An asparagine, its amide able both to give and to accept hydrogen bonds, stands on a helix of our target, an anti-sigma factor antagonist from Streptomyces. Facing it is a helical minibinder of 67 residues.

Target sequence: MSEREPNLDVDVEIRDARTAVLSVAGELDMDTAGRLADHLAEQLGEGRHHLVLDLSALGFMDSSGLNVLIRSVHRAREAGGDLYLAAPNPAVRRILEITGVTTTLPPHDHLAQALAAAGGGR

Starting binder: SYERLWSIRETLKWIIERQVDPDTEEGRRLFEMLDELESMLENRAPAKEIREFINEIHASLIAYLSQ

Predicted complex (target, then binder):
């Protein structure tokens, strides 16, 4: 039996007309980052411009994942919303920190904090 | 797609320009790798080769930033 494959699961919970929560599990790399980008673009196209990204089950992220986050925050802000990162594990948090992405996308420690920020931004 | 690969290159450039000291040997190498990546994209090198080179740049960048 196969031991393991890199994979990405994205679960979308629509919170209201302007807000969605995307829960991401697995790994963000060049093979999977496009799937997340497609989900984020779909939510933006549906009018949900406040996007909460729950990273609690994300185990790995490289530059292709960082690209998706950076492009998505700019698109959300251009639409009058924002992208809110929640609960990255220590390894993912470290990548965000050492690459300087936290200047643009400071993560929230817990999902509830990201949700509060998304609710307050309307 | 080549559009996605270009976009990843732009993200690497954004990070490297802000976080890497171009006056160090290791930093200069990272900037040189960015230039080579741009050349590969402009010349439409095989996508597999571009993806592998992006992974090399990422690994080198994280190593640089982790010291």
């Amino acid at each position: 039996m196969s031991e393991r494959e890199p994979n990405l699961d994205v679960d979308v919970e629509i919170r209201d007309a302007r807000t969605a929560v995307l829960s991401v599990a697995g790994e963000l790399d060049m093979d999977t980052a496009g799937r997340l980008a497609d989900h984020l673009a779909e939510q933006l196209g549906e009018g949900r411009h406040h996007l909460v990204l729950d990273l609690s089950a994300l185990g790995f992220m490289d530059s292709s994942g960082l690209n998706v986050l950076i492009r998505s925050v700019h698109r959300a802000r251009e639409a009058g919303g924002d992208l809110y990162l929640a609960a990255p594990n220590p390894a993912v948090r470290r990548i965000l920190e050492i690459t300087g992405v936290t200047t643009t996308l400071p993560p929230h420690d817990h999902l509830a904090q990201a949700l509060a920020a998304a609710g307050g931004g309307r | 797609s080549y559009e996605r690969l270009w976009s990843i290159r732009e993200t690497l450039k954004w990070i490297i320009e802000r976080q890497v000291d171009p006056d160090t040997e290791e930093g200069r190498r990272l900037f040189e790798m960015l230039d080579e990546l741009e050349s590969m994209l402009e010349n439409r090198a095989p996508a597999k080769e571009i993806r592998e080179f992006i992974n090399e740049i990422h690994a080198s960048l994280i190593a640089y930033l982790s010291q």

Every structure and binding effect here is predicted by computation, not measured in a laboratory. Each variant makes its swaps in the binder and is compared with the best design so far, initially the starting one.

Problem: What happens with Arg51Tyr and Ile62Leu, both on helix 3?

Solution: Predicted affinity is far lower. Arg51 had lain against the target's Met30 and formed a salt bridge with Asp31, while Ile62 met the target's Ile95 and Ile98. The variant has no reliable modelled position. Losing the charge may matter, but the swaps cannot be judged separately.

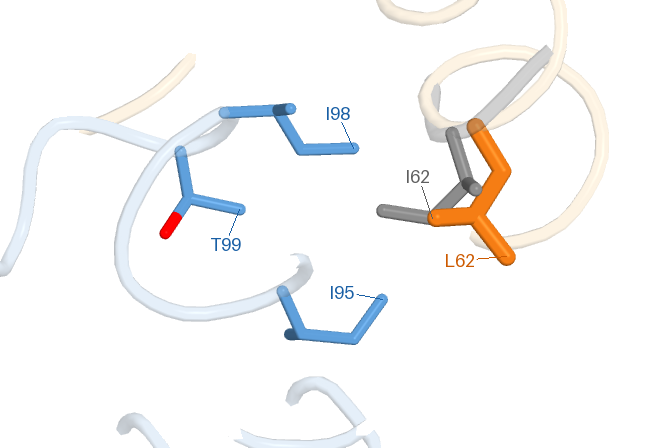
Ile62Leu, overlaid on the earlier pose, near target Ile95, Ile98 and Thr99, with the old side chain gray, the new orange and target residues blue. The close-ups each come from a single predicted structure, whose polar contacts are dashed; the text goes by what most predictions agree on, which may be fewer bonds.

Problem: How does Ser7His, on helix 1, fare?

Solution: It brings a large predicted loss. Ser7 hydrogen-bonds to the target's Asn67 and Arg71, and with histidine no convincing complex emerges. The ring may be too bulky for this polar spot.

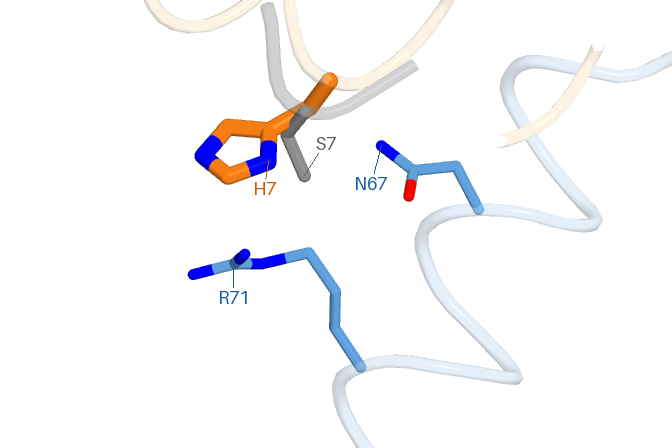
Ser7His with target Asn67 and Arg71.

Problem: What if Ile8Val on helix 1 and Ile62Val on helix 3 each remove one carbon?

Solution: Predicted binding is improved, and both swaps are kept. Ile8 touched the target's Met30, Ser64 and Asn67, whereas Val8 keeps only Asn67. Val62 holds the target's Ile95 but gives up Ile98. Fewer contacts do not explain a gain, though smaller side chains might let the helices settle better.

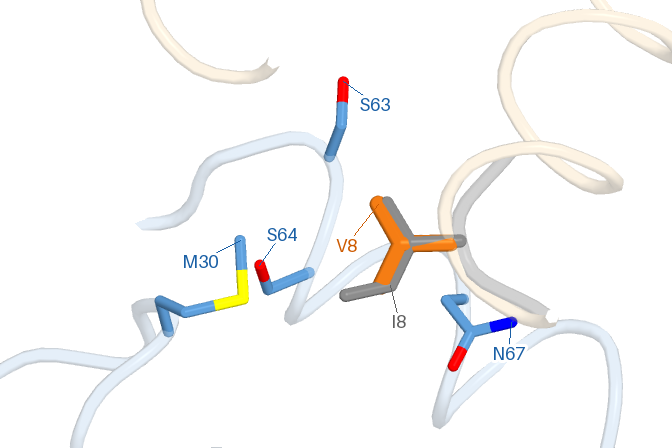
Ile8Val with target Met30, Ser63, Ser64 and Asn67.

Problem: What does Ser7Trp do on helix 1?

Solution: This variant is a much poorer predicted binder and cannot be placed with confidence. Serine's hydrogen bonds to the target's Asn67 and Arg71 have no evident replacement. As with histidine, crowding is a plausible cause.

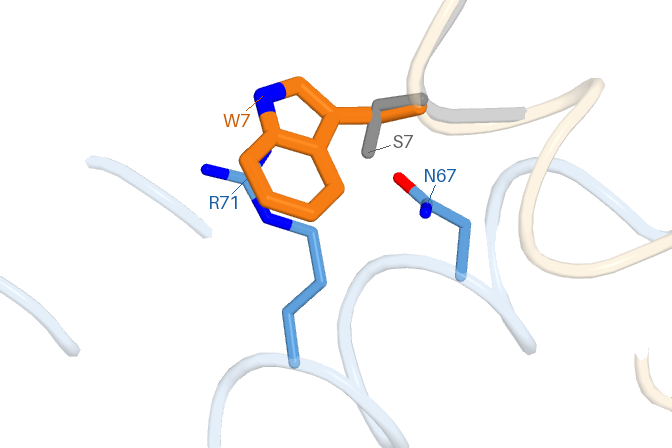
Ser7Trp, overlaid on the earlier pose, with target Asn67 and Arg71.

Problem: Near the start of helix 1, what is the effect of Arg4Phe?

Solution: Predicted affinity is higher, so Phe4 stays. The arginine only grazed the target's Gly34 and Asp38. The phenyl ring rests against the target's Ser64, probably burying more surface, and the gain comes even though the binder's Ser7 loses its backbone hydrogen bond to Asn67.

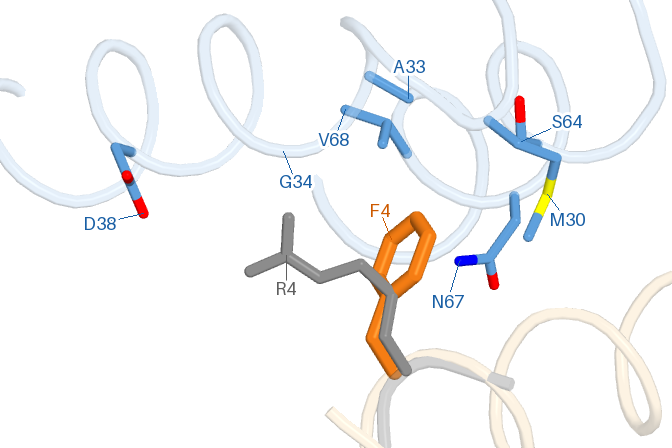
Arg4Phe among target Met30, Ala33, Gly34, Asp38, Ser64, Asn67 and Val68.

Problem: What comes of pairing Leu5Ala on helix 1 with Arg51Lys on helix 3?

Solution: The pair gives a predicted gain, and both are carried forward. Leu5 scarcely reached the target's Met30, and Ala5 makes no lasting contact. Lys51 preserves arginine's contact with Met30 and its salt bridge to the target's Asp31. These contacts leave the gain unexplained. In this design, the binder's Phe4 nestles among the target's Met30, Ala33, Ser64 and Val68.

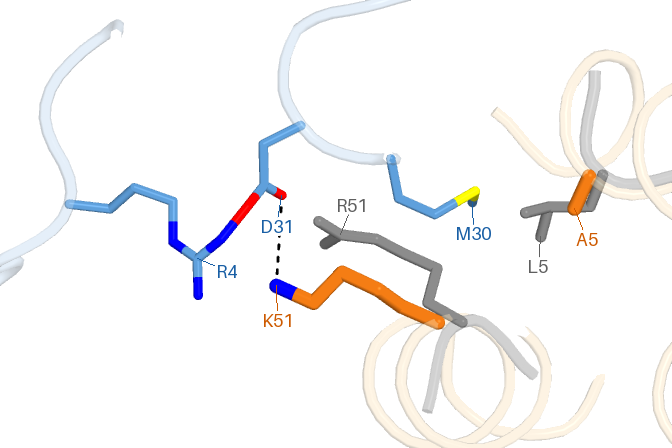
Arg51Lys and Leu5Ala with the target's Arg4, Met30 and Asp31.

Problem: How does helix 1 respond to Leu12Arg with Arg18Asn?

Solution: Predicted binding is sharply reduced, with no dependable docking arrangement. Leu12 had rested on the target's Ser63, while Arg18 only brushed Thr103. Forcing a charge into leucine's place seems the likelier problem, but neither swap is tested alone.

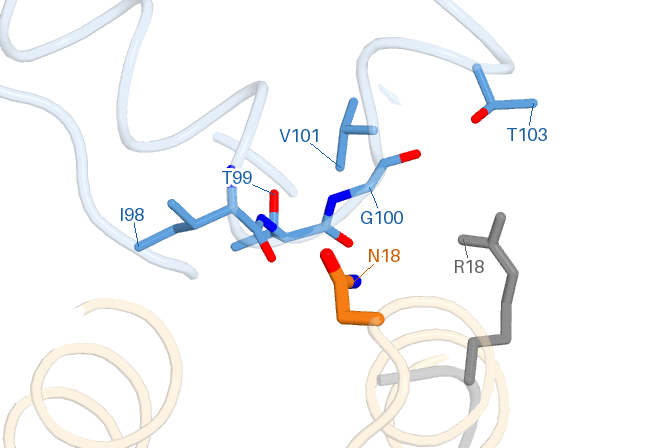
Arg18Asn, overlaid on the earlier pose, near target Ile98, Thr99, Gly100, Val101 and Thr103.

Problem: Phe4Tyr on helix 1 adds a hydroxyl, and Ser66Ala on helix 3 removes one. What results?

Solution: The prediction scores far below the best design so far. Tyr4 still meets the target's Met30, Ala33 and Val68, and hydrogen-bonds to the backbone of Ser64. Ala66, however, cannot make serine's hydrogen bond to the target's Arg94. Either that missing bond or the burial of tyrosine's hydroxyl could be costly.

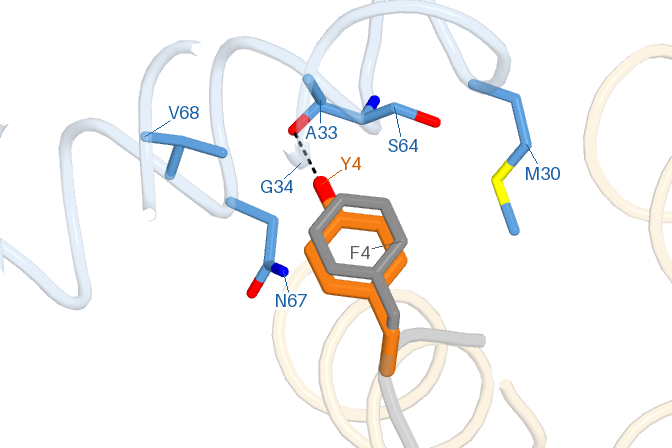
Phe4Tyr among target Met30, Ala33, Gly34, Ser64, Asn67 and Val68.

Problem: And if Phe4Tyr comes with Ile15Leu, also on helix 1?

Solution: The predicted loss is large. This time Tyr4 forfeits phenylalanine's packing and merely skims the target's Met30 and Asn67. Leu15 trades isoleucine's firm contact with the target's Thr99 for several glancing ones. The binder's Gln19 gains a hydrogen bond to the Thr99 backbone, apparently too little to offset looser packing at both positions.

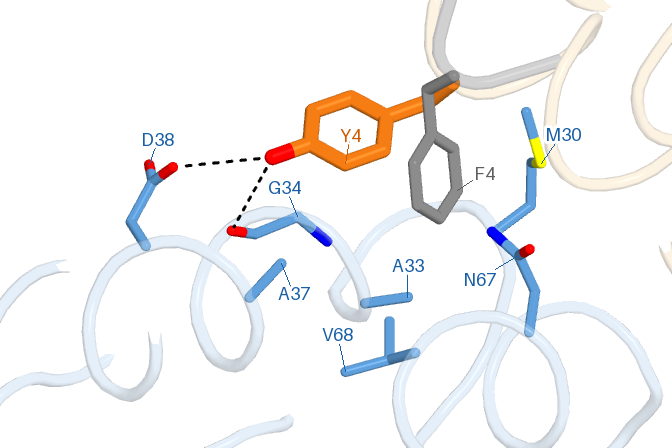
Phe4Tyr near target Met30, Ala33, Gly34, Ala37, Asp38, Asn67 and Val68.

Problem: What about Leu12Tyr with Arg18Leu, both on helix 1?

Solution: Predicted affinity falls a long way, and the binder's placement becomes uncertain. Leucine's fit against the target's Ser63 and arginine's faint touch on Thr103 are again both disturbed. Position 12 may lack room for longer side chains, although position 18 changed both times too.

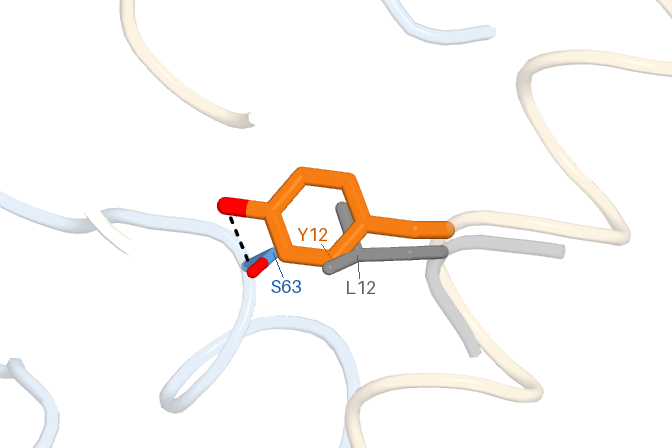
Leu12Tyr beside target Ser63.

Problem: What follows from Ser7Arg and Val8Ile, neighbours on helix 1?

Solution: Together they make a far poorer predicted binder. Arg7 hydrogen-bonds to the target's Asn67 through its backbone instead of its side chain, and brings a positive charge close to the target's Arg71. Position 8 shifts from the target's Ser64 and Asn67 to Met30, Ser63 and Ser64. Repulsion between the arginines is a reasonable suspect, though the isoleucine may contribute.

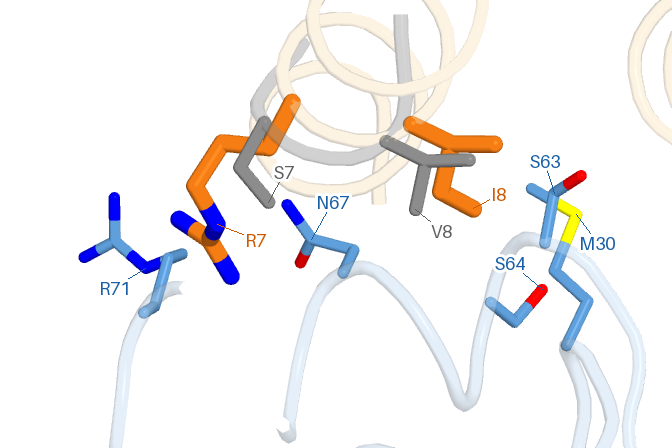
Val8Ile and Ser7Arg with target Met30, Ser63, Ser64, Asn67 and Arg71.

Problem: On helix 3, what do His58Ala and Leu65Ile do?

Solution: Predicted binding is greatly reduced, and no trustworthy complex forms in the model. His58 had leaned on the target's Asp62 and Ser63, hydrogen-bonding to both the side chain and backbone of Ser63. Alanine's methyl can make neither bond. Leu65 had covered the target's Ile98 and Thr99, so its altered branching may share the blame.

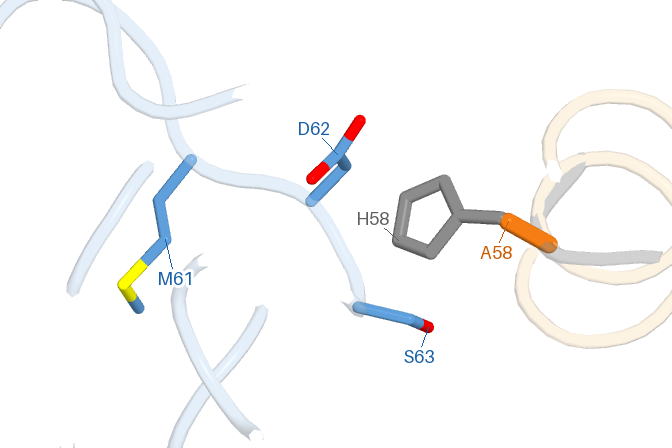
His58Ala, overlaid on the earlier pose, with target Met61, Asp62 and Ser63.

Problem: How does Leu65Ser fare on helix 3?

Solution: Predicted affinity is lower. Serine still reaches the target's Ile98 but loses Thr99. The binder's His58 and Val62 pick up contacts with the target's Ile95 and Ile98, respectively, perhaps cushioning the loss. A small polar group seems a poor cover for this largely nonpolar patch.

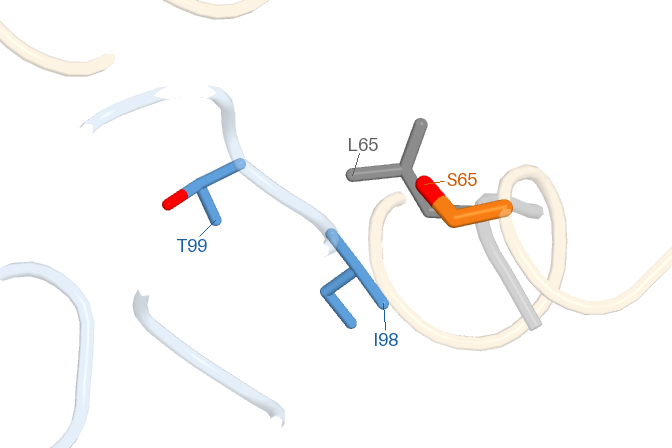
Leu65Ser with target Ile98 and Thr99.

Problem: What happens when Val62Trp enlarges a side chain on helix 3?

Solution: A large predicted loss follows. Tryptophan adds the target's Ile98 to valine's contact with Ile95. The binder's Trp14 also gains the target's Val101, and His58 a hydrogen bond to Asp62, but Ser66 loses its bond to the target's Arg94. The big ring probably displaces the helix, so more contacts need not mean a better fit.

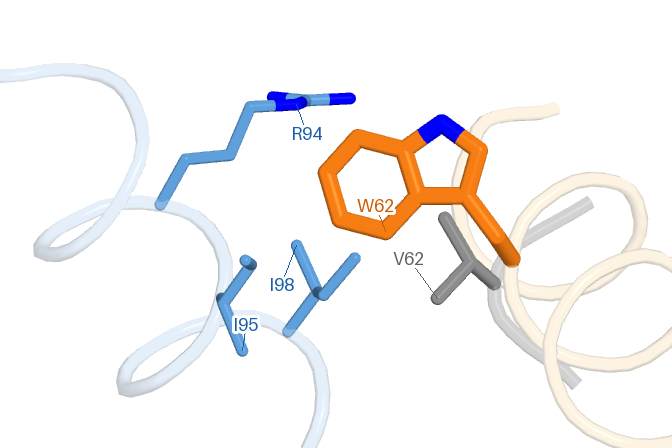
Val62Trp with target Arg94, Ile95 and Ile98.

Problem: What is the result of Phe4Trp on helix 1 with Leu65Phe on helix 3?

Solution: The variant scores well below the best design so far in the prediction. Trp4 keeps the target's Ala33 and Val68 but lets go of Met30 and Ser64. Phe65 keeps the target's Ile98 and gains a backbone hydrogen bond to Arg94, while losing Thr99. Either larger side chain may be the wrong shape for its site.

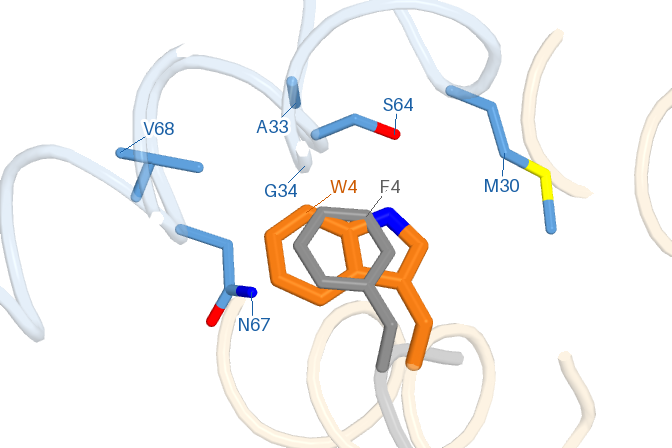
Phe4Trp among target Met30, Ala33, Gly34, Ser64, Asn67 and Val68.

Problem: Where do Thr11Tyr and Arg18Thr, on helix 1, take the design?

Solution: Predicted affinity is much lower. Tyr11 spreads over the target's Ser63, Leu66 and Asn67 but lacks threonine's hydrogen bond to Asn67, and Thr18 loses arginine's slight contact with Thr103. The binder's Trp14 and Gln19 also part from the target's Ile70 and Thr99, suggesting that the ring props the helix away.

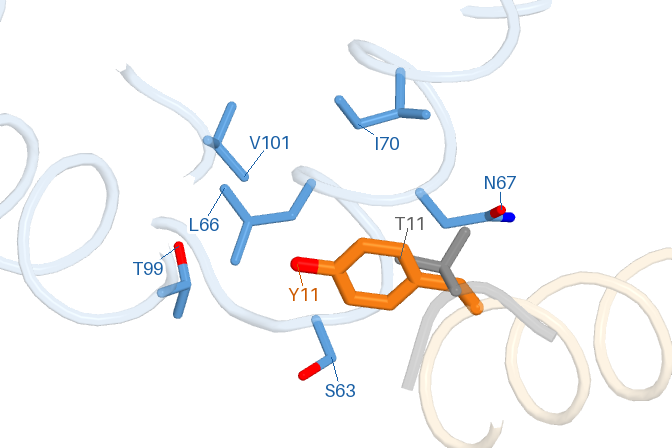
Thr11Tyr with target Ser63, Leu66, Asn67, Ile70, Thr99 and Val101.

Problem: What does Lys51Tyr do by itself on helix 3?

Solution: It causes a large predicted loss. Tyrosine still lies against the target's Met30, but the salt bridge to Asp31 is gone. With the swap isolated, there is good reason to infer that positive charge matters here.

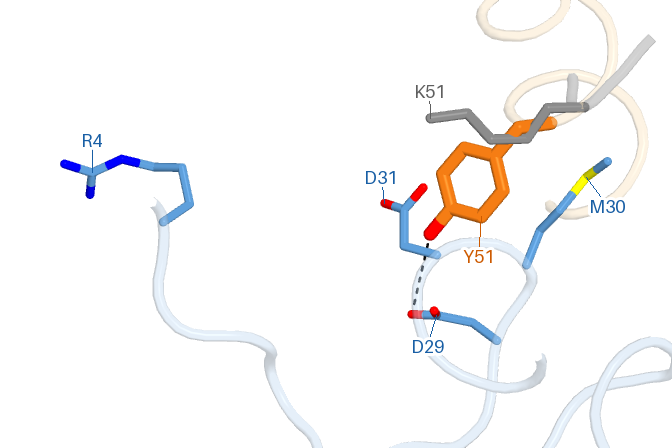
Lys51Tyr with the target's Arg4, Asp29, Met30 and Asp31.

Problem: How do Arg18Glu on helix 1 and Val62Ile on helix 3 perform together?

Solution: Predicted binding is essentially unchanged, and the swaps are not kept. Glu18 drops the marginal contact with the target's Thr103, while Ile62 touches Ile98 as well as Ile95. Unless their effects cancel, position 18 matters little and position 62 accepts either branched residue.

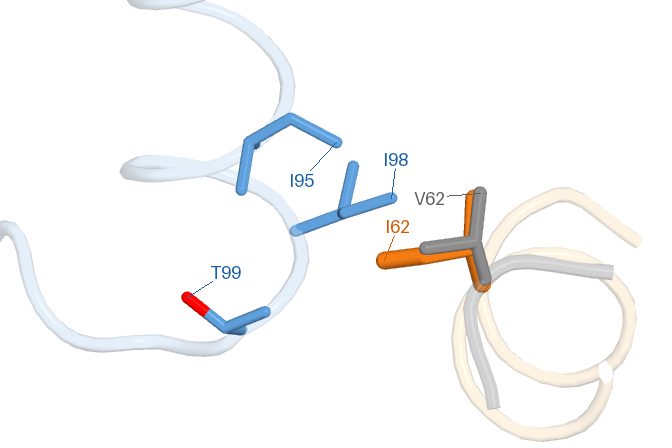
Val62Ile with target Ile95, Ile98 and Thr99.

Problem: What if Val62Ala shortens that helix 3 side chain?

Solution: Predicted affinity drops steeply. Alanine no longer reaches the target's Ile95, and the binder's Phe4 and Leu65 lose the target's Ser64 and Thr99. His58 exchanges its bond to the Ser63 backbone for one to the target's Asp62, while Trp14 gains Val101. Removing valine's branches appears to unsettle the wider interface.

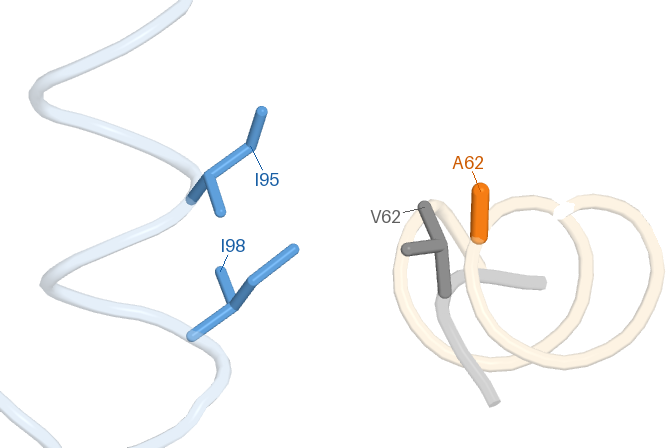
Val62Ala with target Ile95 and Ile98.

The best design overall carries Arg4Phe, Leu5Ala, Ile8Val, Arg51Lys and Ile62Val. It is a far better predicted binder than the start, with a confidently modelled interface.

Final binder: SYEFAWSVRETLKWIIERQVDPDTEEGRRLFEMLDELESMLENRAPAKEIKEFINEIHASLVAYLSQ

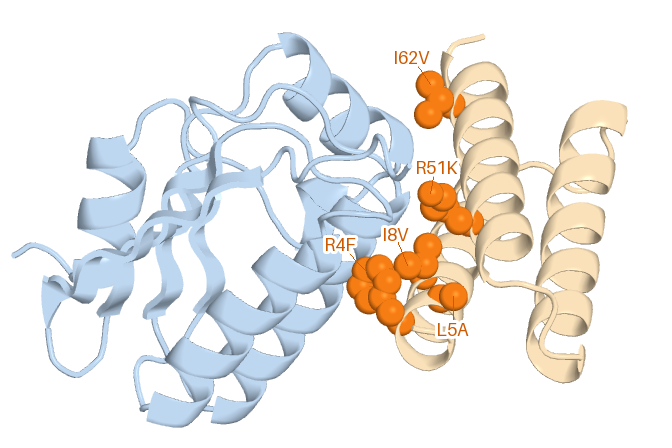
The whole final complex, target pale blue and binder pale orange, with side chains that differ from the start as orange spheres.

What, then, does this target want? On helix 1, the predictions favor phenylalanine at binder position 4, amid the target's Met30, Ala33, Ser64 and Val68, and small hydroxyl-bearing residues at 7 and 11 to bond with its Asn67. Val8, Leu12, Trp14 and Ile15 supply the surrounding packing.

On helix 3, they favor a positive charge at 51 for the target's Asp31, valine or isoleucine at 62 against Ile95, and leucine at 65 over Ile98 and Thr99. The binder's His58 and Ser66 look worth keeping for their hydrogen bonds to the target's Ser63 and Arg94, though neither was changed alone.

The predictions argue against rings at 7 and 51, tryptophan or alanine at 62, and serine at 65. Less certainly, since the evidence comes from paired swaps, they discourage larger rings at 4, bulk at 11 and 12, and a positive charge beside the target's Arg71.